# Mutating a nanobody against a Gemmatimonadota NTF2 family protein

Target, a nuclear transport factor 2 (NTF2) family protein: MRSLPFPQPALAAACLALCAGLGCRAGADSVGLSEAHAAAIRDSVSSALDAFRELGSGPDPAAVAVFYSESPAFRFYENGALRYESAAEVRAALEGLGSGMRITTDYSDIDIEALAPGLALVRSLFESTLRGEGELAFSYGGAMTTVWVHEAAGWRILSGHTSAPVNGPG

Starting nanobody (the binder): QVQLVETGGGLVQPGGSLRLSCTASGFSKNYSLMTWYRQAPGKQRELVAVIEKNDGRTNYTDSVRGRFTISRDNTKNMVYLQMNSLKPEDTAVYYCNVILGGSWGQGTQVTVSS

This is the structural model for those sequences.
């Protein structure tokens, strides 16, 4: 609980004041986390991402819905529009894909930024492949940004946004 | 919340053509992937066609490839399914949706009777 109400304005203000003409790197990390703590956050979020990806590639891809926060603050966007307002909507969408249909996603250029205890930003490129019955396969991709929060049951996606490149020949 | 309206279904003879239209509110130009599905009586809903709205790439299930064409008009926020050389096996209720959409419209009935 204490770890989520962030930032600490007094600490941030002191850091800015100390940087007048002298630099602000001696003995302090850039966001108020020690490097050891930031590394631990990155490792634990990386493990959550591995589990998320493994569920999505498994026999029941709808199981990834557990990684989406049930907080009423949850929001997920696509190309500038609200796509999902709840984890229940994410779950329903995955369940509604239909038997014999699946989407698998490869992530690349993954960047995990530890922002605070229990808060991380994950950015990546993605390529999703929709597969259906027979020979139907269709790939699409873009960039993804997600905000992860540490809840009692583990790391969860609180908010996200995906975008696809706008292809010039049009 | 996305609201989907499918139109253009009807009764047609084998070999005939129909053009289905999809209007959606709340998903205007923002979703990348749009789909057509169909559901025949007693069967599960199956994907028929997909289009990426930004670059126009498409794909089809094998049973309709070469006969059906998915297209879009992004200025009107419309997605279409042109269905040619219709067969009795194409008889179904047809639905459009965004990929991974959580809601479905009423669909539009296509009946191909011999």
């Amino acid at each position: 609980m204490r770890s989520l109400p962030f930032p600490q304005p007094a600490l941030a203000a002191a850091c800015l004041a100390l940087c007048a003409g002298l630099g602000c790197r001696a003995g302090a990390d850039s966001v108020g986390l020690s490097e050891a703590h930031a590394a631990a956050i990155r490792d634990s979020v990386s493990s959550a991402l591995d589990a998320f990806r493994e569920l999505g590639s498994g026999p029941d891809p709808a199981a990834v819905a557990v990684f989406y926060s049930e907080s009423p603050a949850f929001r997920f966007y696509e190309n500038g529009a609200l796509r999902y307002e709840s984890a229940a909507e994410v779950r329903a969408a995955l369940e509604g894909l239909g038997s014999g249909m699946r989407i698998t996603t490869d992530y690349s250029d993954i960047d995990i930024e530890a922002l605070a205890p229990g808060l991380a930003l994950v950015r990546s490129l993605f390529e999703s492949t929709l597969r259906g019955e027979g020979e139907l396969a269709f790939s699409y991709g873009g960039a993804m940004t997600t905000v992860w929060v540490h809840e009692a049951a583990g790391w969860r996606i609180l908010s996200g946004h995906t975008s696809a490149p706008v292809n010039g020949p049009g | 919340q996305v609201q989907l309206v499918e139109t253009g279904g009807g009764l047609v003879q084998p070999g005939g053509s129909l053009r289905l239209s999809c209007t959606a509110s709340g998903f205007s130009k923002n979703y990348s992937l749009m789909t057509w599905y169909r559901q025949a009586p007693g069967k599960q809903r199956e994907l028929v066609a997909v289009i990426e709205k930004n670059d126009g790439r498409t794909n089809y299930t094998d049973s309709v490839r070469g006969r059906f064409t998915i297209s879009r008009d992004n200025t009107k926020n419309m997605v279409y399914l042109q269905m040619n050389s219709l067969k009795p096996e194409d008889t179904a209720v047809y639905y459009c949706n965004v990929i991974l959409g959580g809601s479905w419209g009423q669909g539009t009935q296509v009946t191909v009777s011999s």

In the starting complex, the binder's CDR1 lies against target N79 to R83. CDR3 hydrogen-bonds through its backbone to target strand residues R83 and Y84 and meets the helix at A93 and L94. CDR2 and nearby framework cover a second target strand around L136 and F138. Residues are numbered sequentially along each chain, not by an antibody scheme.

Nothing here is measured in a lab: the structures and the effect of every change are computed. Each design is compared with the baseline, the best design up to that point.

## 1. Binder positions 53 and 102

K53→R + G102→P greatly improves predicted binding. In CDR2, R53 rests on target N79, where lysine had no stable contact. In CDR3, glycine only grazed target A93, whereas the proline ring lies against target Y84 and E89. Proline may also stiffen the loop, but the two contributions cannot be separated. Both mutations enter the baseline.

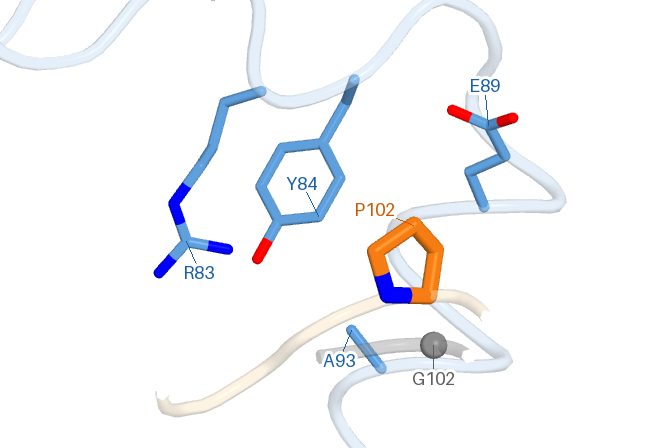
G102→P beside target R83, Y84, E89 and A93, with the old side chain gray, the new one orange and target residues blue. In every panel, a dashed line is a polar contact in that particular model; a bond that most other predictions lack is treated as absent in the text.

## 2. Binder positions 53, 98 and 102

Against the baseline, R53→T + V98→T + P102→G loses on predicted affinity. T53 no longer reaches target N79, and G102 gives up target Y84 and E89. In CDR3, T98 replaces valine's packing on target R83 with a hydrogen bond, which apparently does not compensate. The baseline stands.

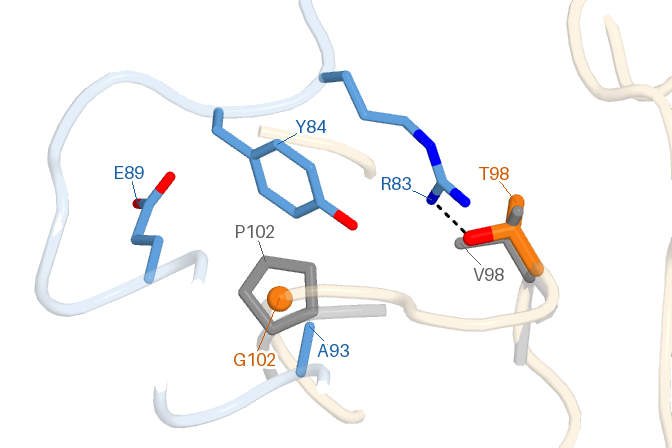
P102→G and V98→T with target R83, Y84, E89 and A93.

## 3. Binder positions 31, 52 and 54

Carrying Y31→N + E52→D + N54→S, the binder is expected to hold about as well as the baseline. In CDR1, N31 trades tyrosine's contacts with target E78 and A81 to R83 for packing and a backbone hydrogen bond at N79. In CDR2, D52 still touches target F138, and S54 bonds to target N167 instead of P165. These polar contacts seem exchangeable, and the mutations are not kept.

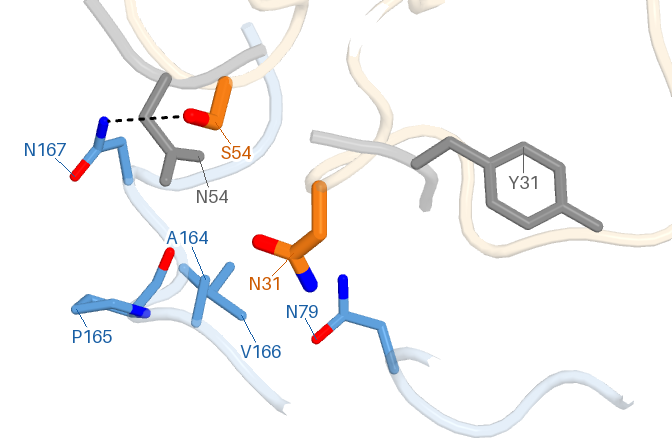
Y31→N and N54→S near target N79 and A164 to N167, with the old binder laid onto the new pose.

## 4. Binder positions 33 and 57

Once L33→M + R57→L is introduced, modelled binding becomes neither tighter nor weaker. M33 in CDR1 covers target F138 and Y140 as leucine did. L57 in CDR2 loses arginine's packing on target F138 and its bond to the S139 backbone. Binder L47 and I99 pick up contact with F138, which may offset that loss. The baseline is unchanged.

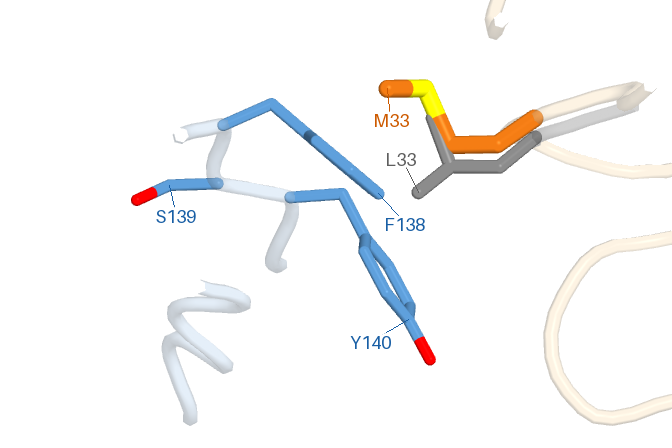
L33→M with target F138, S139 and Y140.

## 5. Binder positions 32 and 52

S32→R + E52→V sharply reduces predicted binding. In CDR1, serine hydrogen-bonded to target E78 and N79. Arginine instead forms a salt bridge with E78 and reaches target F126 and S163, while neighboring binder Y31 loses much of its contact. V52 touches target F138 as glutamate did. The long charged side chain may displace CDR1, though the lost acid at 52 could also matter. Both mutations are dropped.

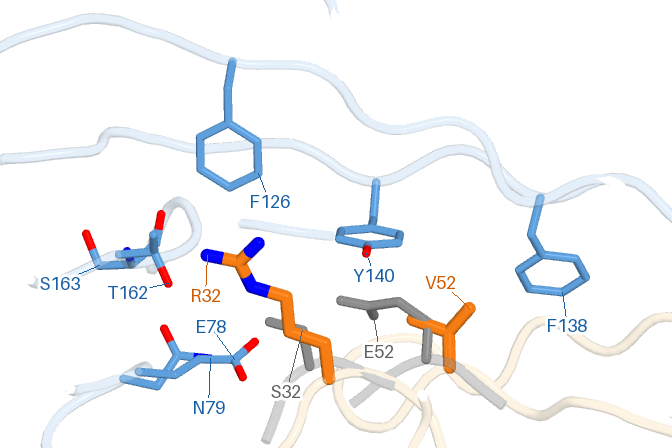
S32→R and E52→V with target E78, N79, F126, F138, Y140 and S163.

## 6. Binder positions 53 and 59

R53→Y + N59→L falls far behind the baseline on predicted affinity. Y53 finds no lasting partner, so arginine's contact with target N79 disappears. In CDR2, L59 keeps target L136 and adds F138, but cannot make asparagine's side-chain hydrogen bond to the A137 backbone. Extra nonpolar contact seems a poor substitute for what is lost, and the baseline stays.

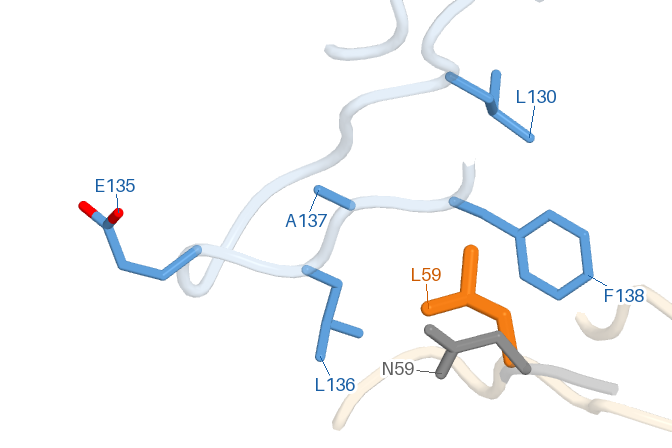
N59→L with target L130 and E135 to F138.

## 7. Binder positions 98 and 100

With V98→E + L100→D, the binder is probably much weaker than the baseline, according to the prediction. Both CDR3 acids form salt bridges with target R83, and the backbone bonds from position 100 survive. However, leucine filled a hydrophobic patch of target A93, L94, L97 and I103. Aspartate abandons it and sits near the like charge of target E78, a plausible cost that the salt bridges do not repay. Neither mutation is kept.

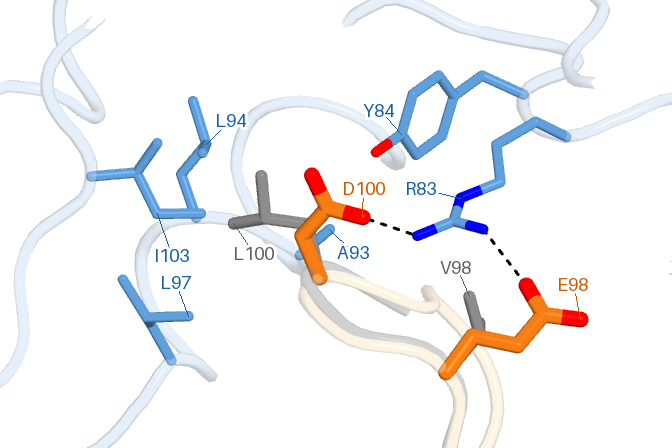
L100→D and V98→E with target R83, Y84, A93, L94, L97 and I103.

## 8. Binder positions 31, 54 and 101

After Y31→M + N54→I + G101→Y, computed binding is essentially unchanged. M31 keeps target A81 and R83 but loses E78 and the bond to the L82 backbone. I54 gives up the bond to target P165 and only brushes V166. In CDR3, Y101 leans on target R83, which glycine hardly reached. Positions 31 and 54 again look tolerant, and the baseline is retained.

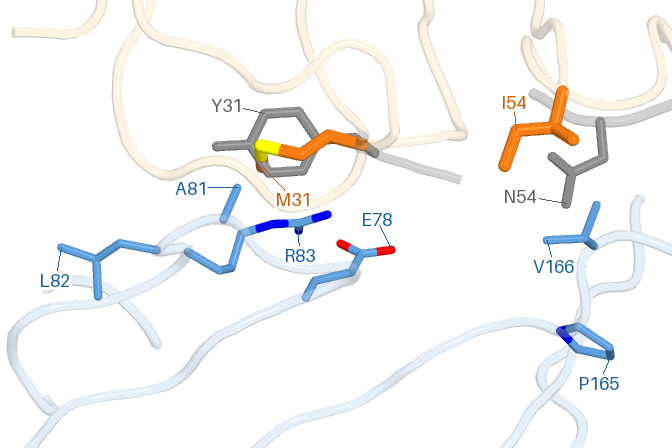
Y31→M and N54→I with target E78, A81 to R83, P165 and V166.

## 9. Binder positions 32, 33 and 99

S32→F + L33→W + I99→L improves predicted binding. F32 replaces serine's hydrogen bonds with packing on target E78, N79 and A164, and still meets Y140. W33 stays on target F138 and Y140 and adds a bond to the S139 backbone. In CDR3, L99 keeps isoleucine's contacts with target R83 and L130 while extending to F138 and Y140. Fuller cover of these two aromatic rings is a likely explanation. All three mutations join the baseline.

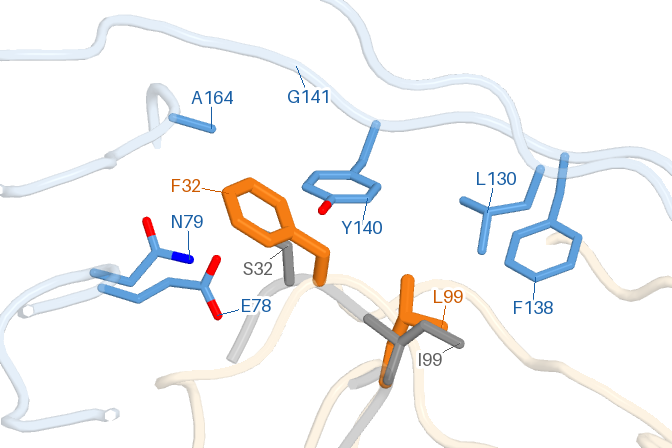
S32→F and I99→L with target E78, N79, L130, F138, Y140 and A164.

## 10. Binder positions 100 and 101

L100→E + G101→F loses heavily to the baseline on predicted affinity. The complex cannot be modelled reliably, so the new contacts are unknown. Leucine had rested on target A93 and L94, and glycine had skimmed A93. Since a design with an aromatic residue at 101 tied earlier, the acid at 100 is the likelier cause. The baseline stands.

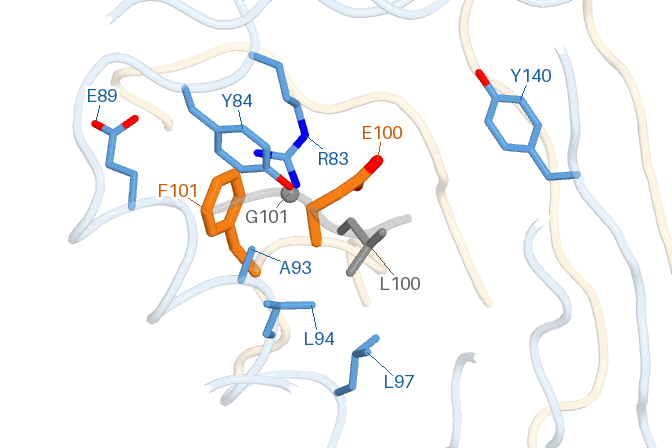
L100→E and G101→F with target R83, Y84, A93, L94, L97 and Y140.

## 11. Binder positions 29 and 100

Carrying K29→T + L100→V, the nanobody is expected to bind more weakly than the baseline. Position 29 in CDR1 has no stable target contact either way. V100 preserves backbone bonding and packing on target A93 and L94, while binder F32 loses target Y140. The shorter side chain may fill the patch less well, but the contacts do not clearly explain the decline. Both mutations are discarded.

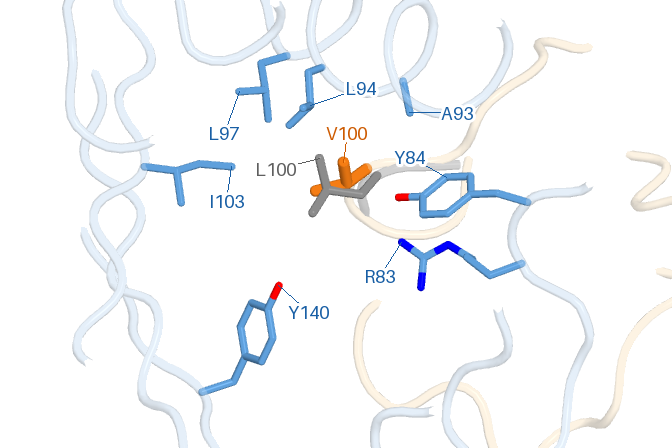
L100→V with target R83, Y84, A93, L94, L97, I103 and Y140.

## 12. Binder positions 32 and 33

Once F32→T + W33→I is introduced, predicted affinity stays about level. T32 loses phenylalanine's broad packing and only grazes target N79. I33 still covers target F138 and Y140, without the bond to S139, and binder Y31 regains contacts at target A81 to R83. The two aromatic side chains thus seem replaceable, hinting that L99 mattered in design 9. The baseline keeps F32 and W33.

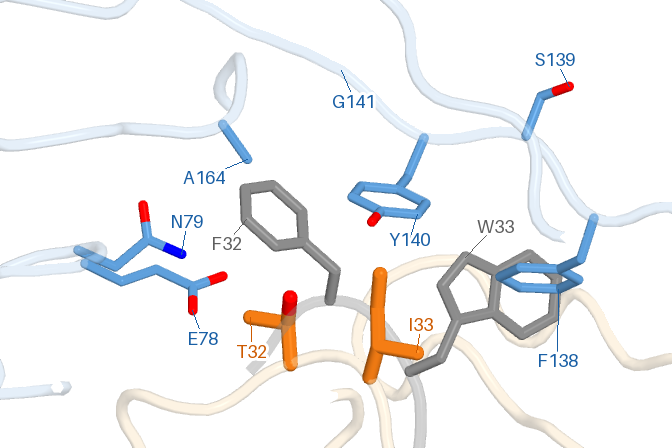
F32→T and W33→I with target E78, N79, F138 to Y140 and A164.

## 13. Binder positions 50 and 99

V50→W + L99→F greatly reduces computed binding. In CDR2, W50 touches target F138 just as valine did, while F99 loses F138 and gains target L97. In the framework, binder R45 loses its backbone bond to target S99, and binder L47 loses target L136. The larger rings probably crowd this area and push the surfaces apart. Neither is carried forward.

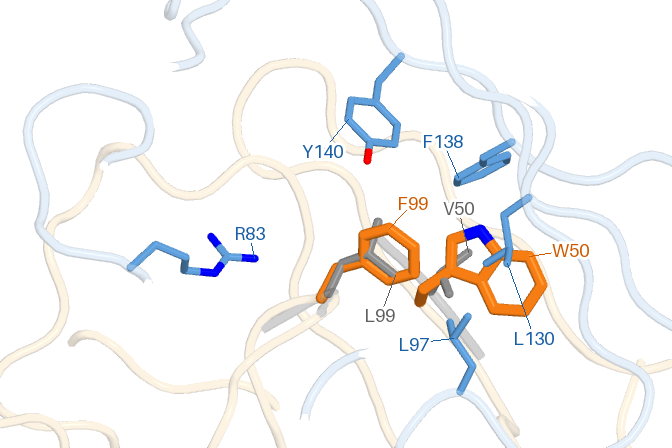
L99→F and V50→W with target R83, L97, L130, F138 and Y140.

## 14. Binder positions 32 and 102

Against the baseline, F32→H + P102→M loses on modelled affinity. H32 hydrogen-bonds to target N79 and keeps A164, but leaves E78 and Y140. M102 retains target Y84 and E89 and adds A93. Because the design with T32 tied, losing proline's rigidity is a plausible cause, though it is not isolated. The baseline stays.

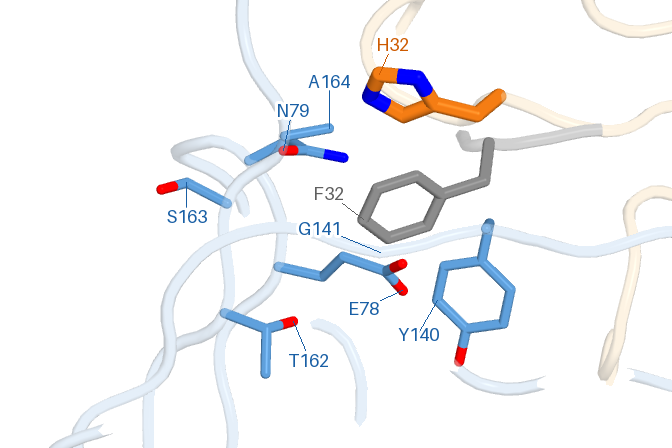
F32→H with target E78, N79, Y140 and T162 to A164.

## 15. Binder positions 29 and 101

With K29→V + G101→S, the nanobody is predicted to be a stronger binder than the baseline. V29, like lysine, makes no stable contact, and S101 only skims target R83, A92 and A93. CDR1 shifts: binder Y31 bonds to target N79, F32 trades target Y140 and A164 for A81, and W33 loses its bond to target S139 but reaches G170. Direct contacts do not explain the gain, which may come from loop shape. Both mutations enter the baseline.

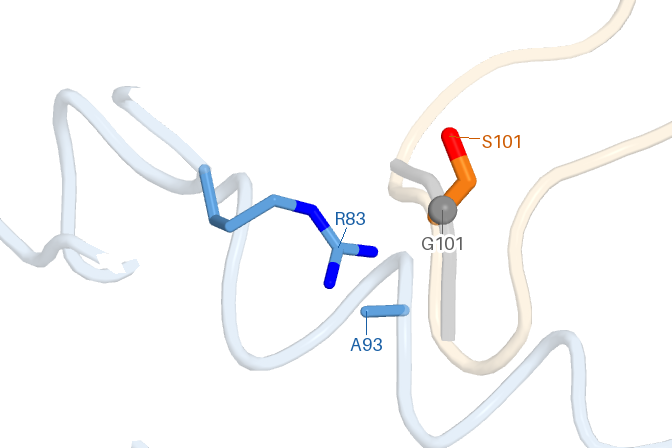
G101→S with target R83 and A93.

## 16. Binder positions 52, 59 and 102

After E52→S + N59→H + P102→E, expected binding becomes much weaker. S52 touches target G170 but loses glutamate's hydrogen bond to its backbone. H59, like leucine before it, gains target F138 at the cost of the bond to A137. E102 leaves target Y84 and brings a negative charge up to target E89. Repulsion and lost hydrogen bonds could each contribute, and the baseline stands.

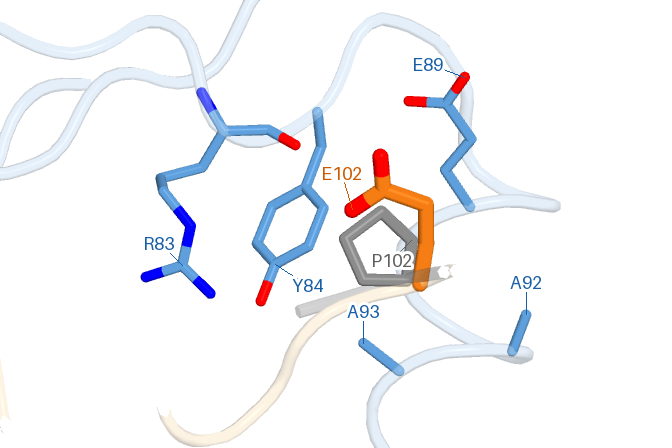
P102→E with target R83, Y84, E89, A92 and A93.

## 17. Binder positions 33, 52 and 100

W33→Y + E52→D + L100→G sharply lowers predicted binding. Y33 still covers target F138 and Y140 and bonds to the S139 backbone, but binder residues 33, 52 and 53 all lose target G170. G100 keeps the backbone bonds to target R83 and Y84 while leaving A93, L94, L97 and Y140 without leucine's side chain. That emptied patch is probably a major cost. The mutations are dropped.

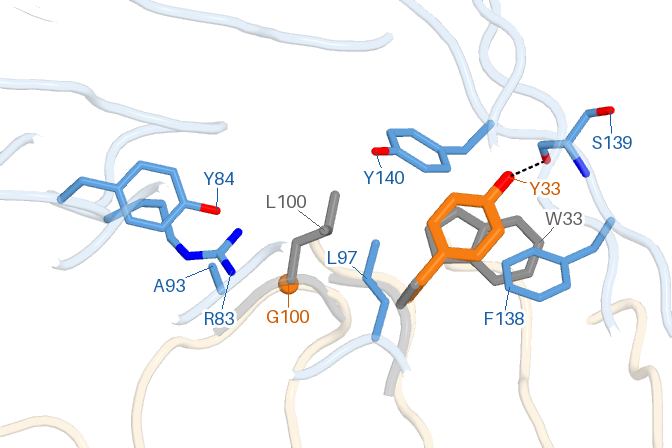
L100→G and W33→Y with target R83, Y84, A93, L97 and F138 to Y140.

## What the target wants from a binder

The best design overall is design 15, predicted to bind far better than the start through a confidently modelled interface. It carries K29→V + S32→F + L33→W + K53→R + I99→L + G101→S + G102→P.

Final sequence: QVQLVETGGGLVQPGGSLRLSCTASGFSVNYFWMTWYRQAPGKQRELVAVIERNDGRTNYTDSVRGRFTISRDNTKNMVYLQMNSLKPEDTAVYYCNVLLSPSWGQGTQVTVSS

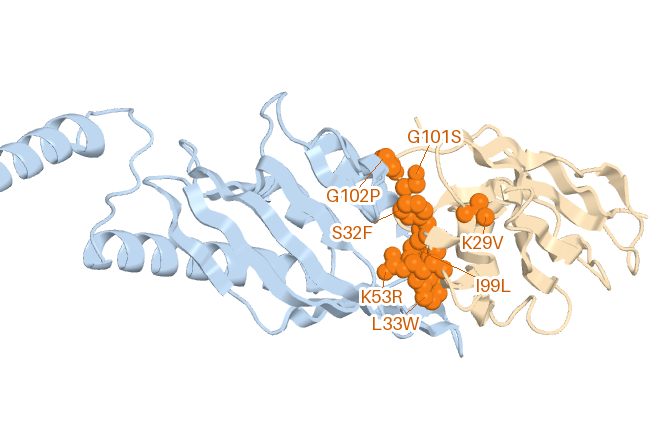
The whole final complex, with the target pale blue, the binder pale orange and side chains that differ from the start as orange spheres.

The predictions favor a CDR3 that pairs its backbone with target R83 and Y84 and supplies well-fitting nonpolar side chains. Binder L100 covers target A93, L94 and L97, and every design replacing it fares worse. Binder L99 reaches target F138 and Y140, and binder P102 rests on target Y84 and E89.

Around target F138, they favor a hydrophobic residue at binder 33, with L47 and a compact V50 alongside. Useful polar residues appear to be binder N59, bonded to the target A137 backbone, and binder R53, which ends up in a salt bridge with target E78. Binder positions 31 and 54 look permissive, and 32 accommodates phenylalanine or threonine. V29 and S101 are favored as a pair, for unclear reasons.

The predictions argue against acids at binder 100 or 102, a shortened side chain at 100, large rings at 50 and 99 together, and arginine at 32. Here a new salt bridge does not by itself signal better predicted binding. Because every design combines mutations, these preferences for individual positions remain inferences.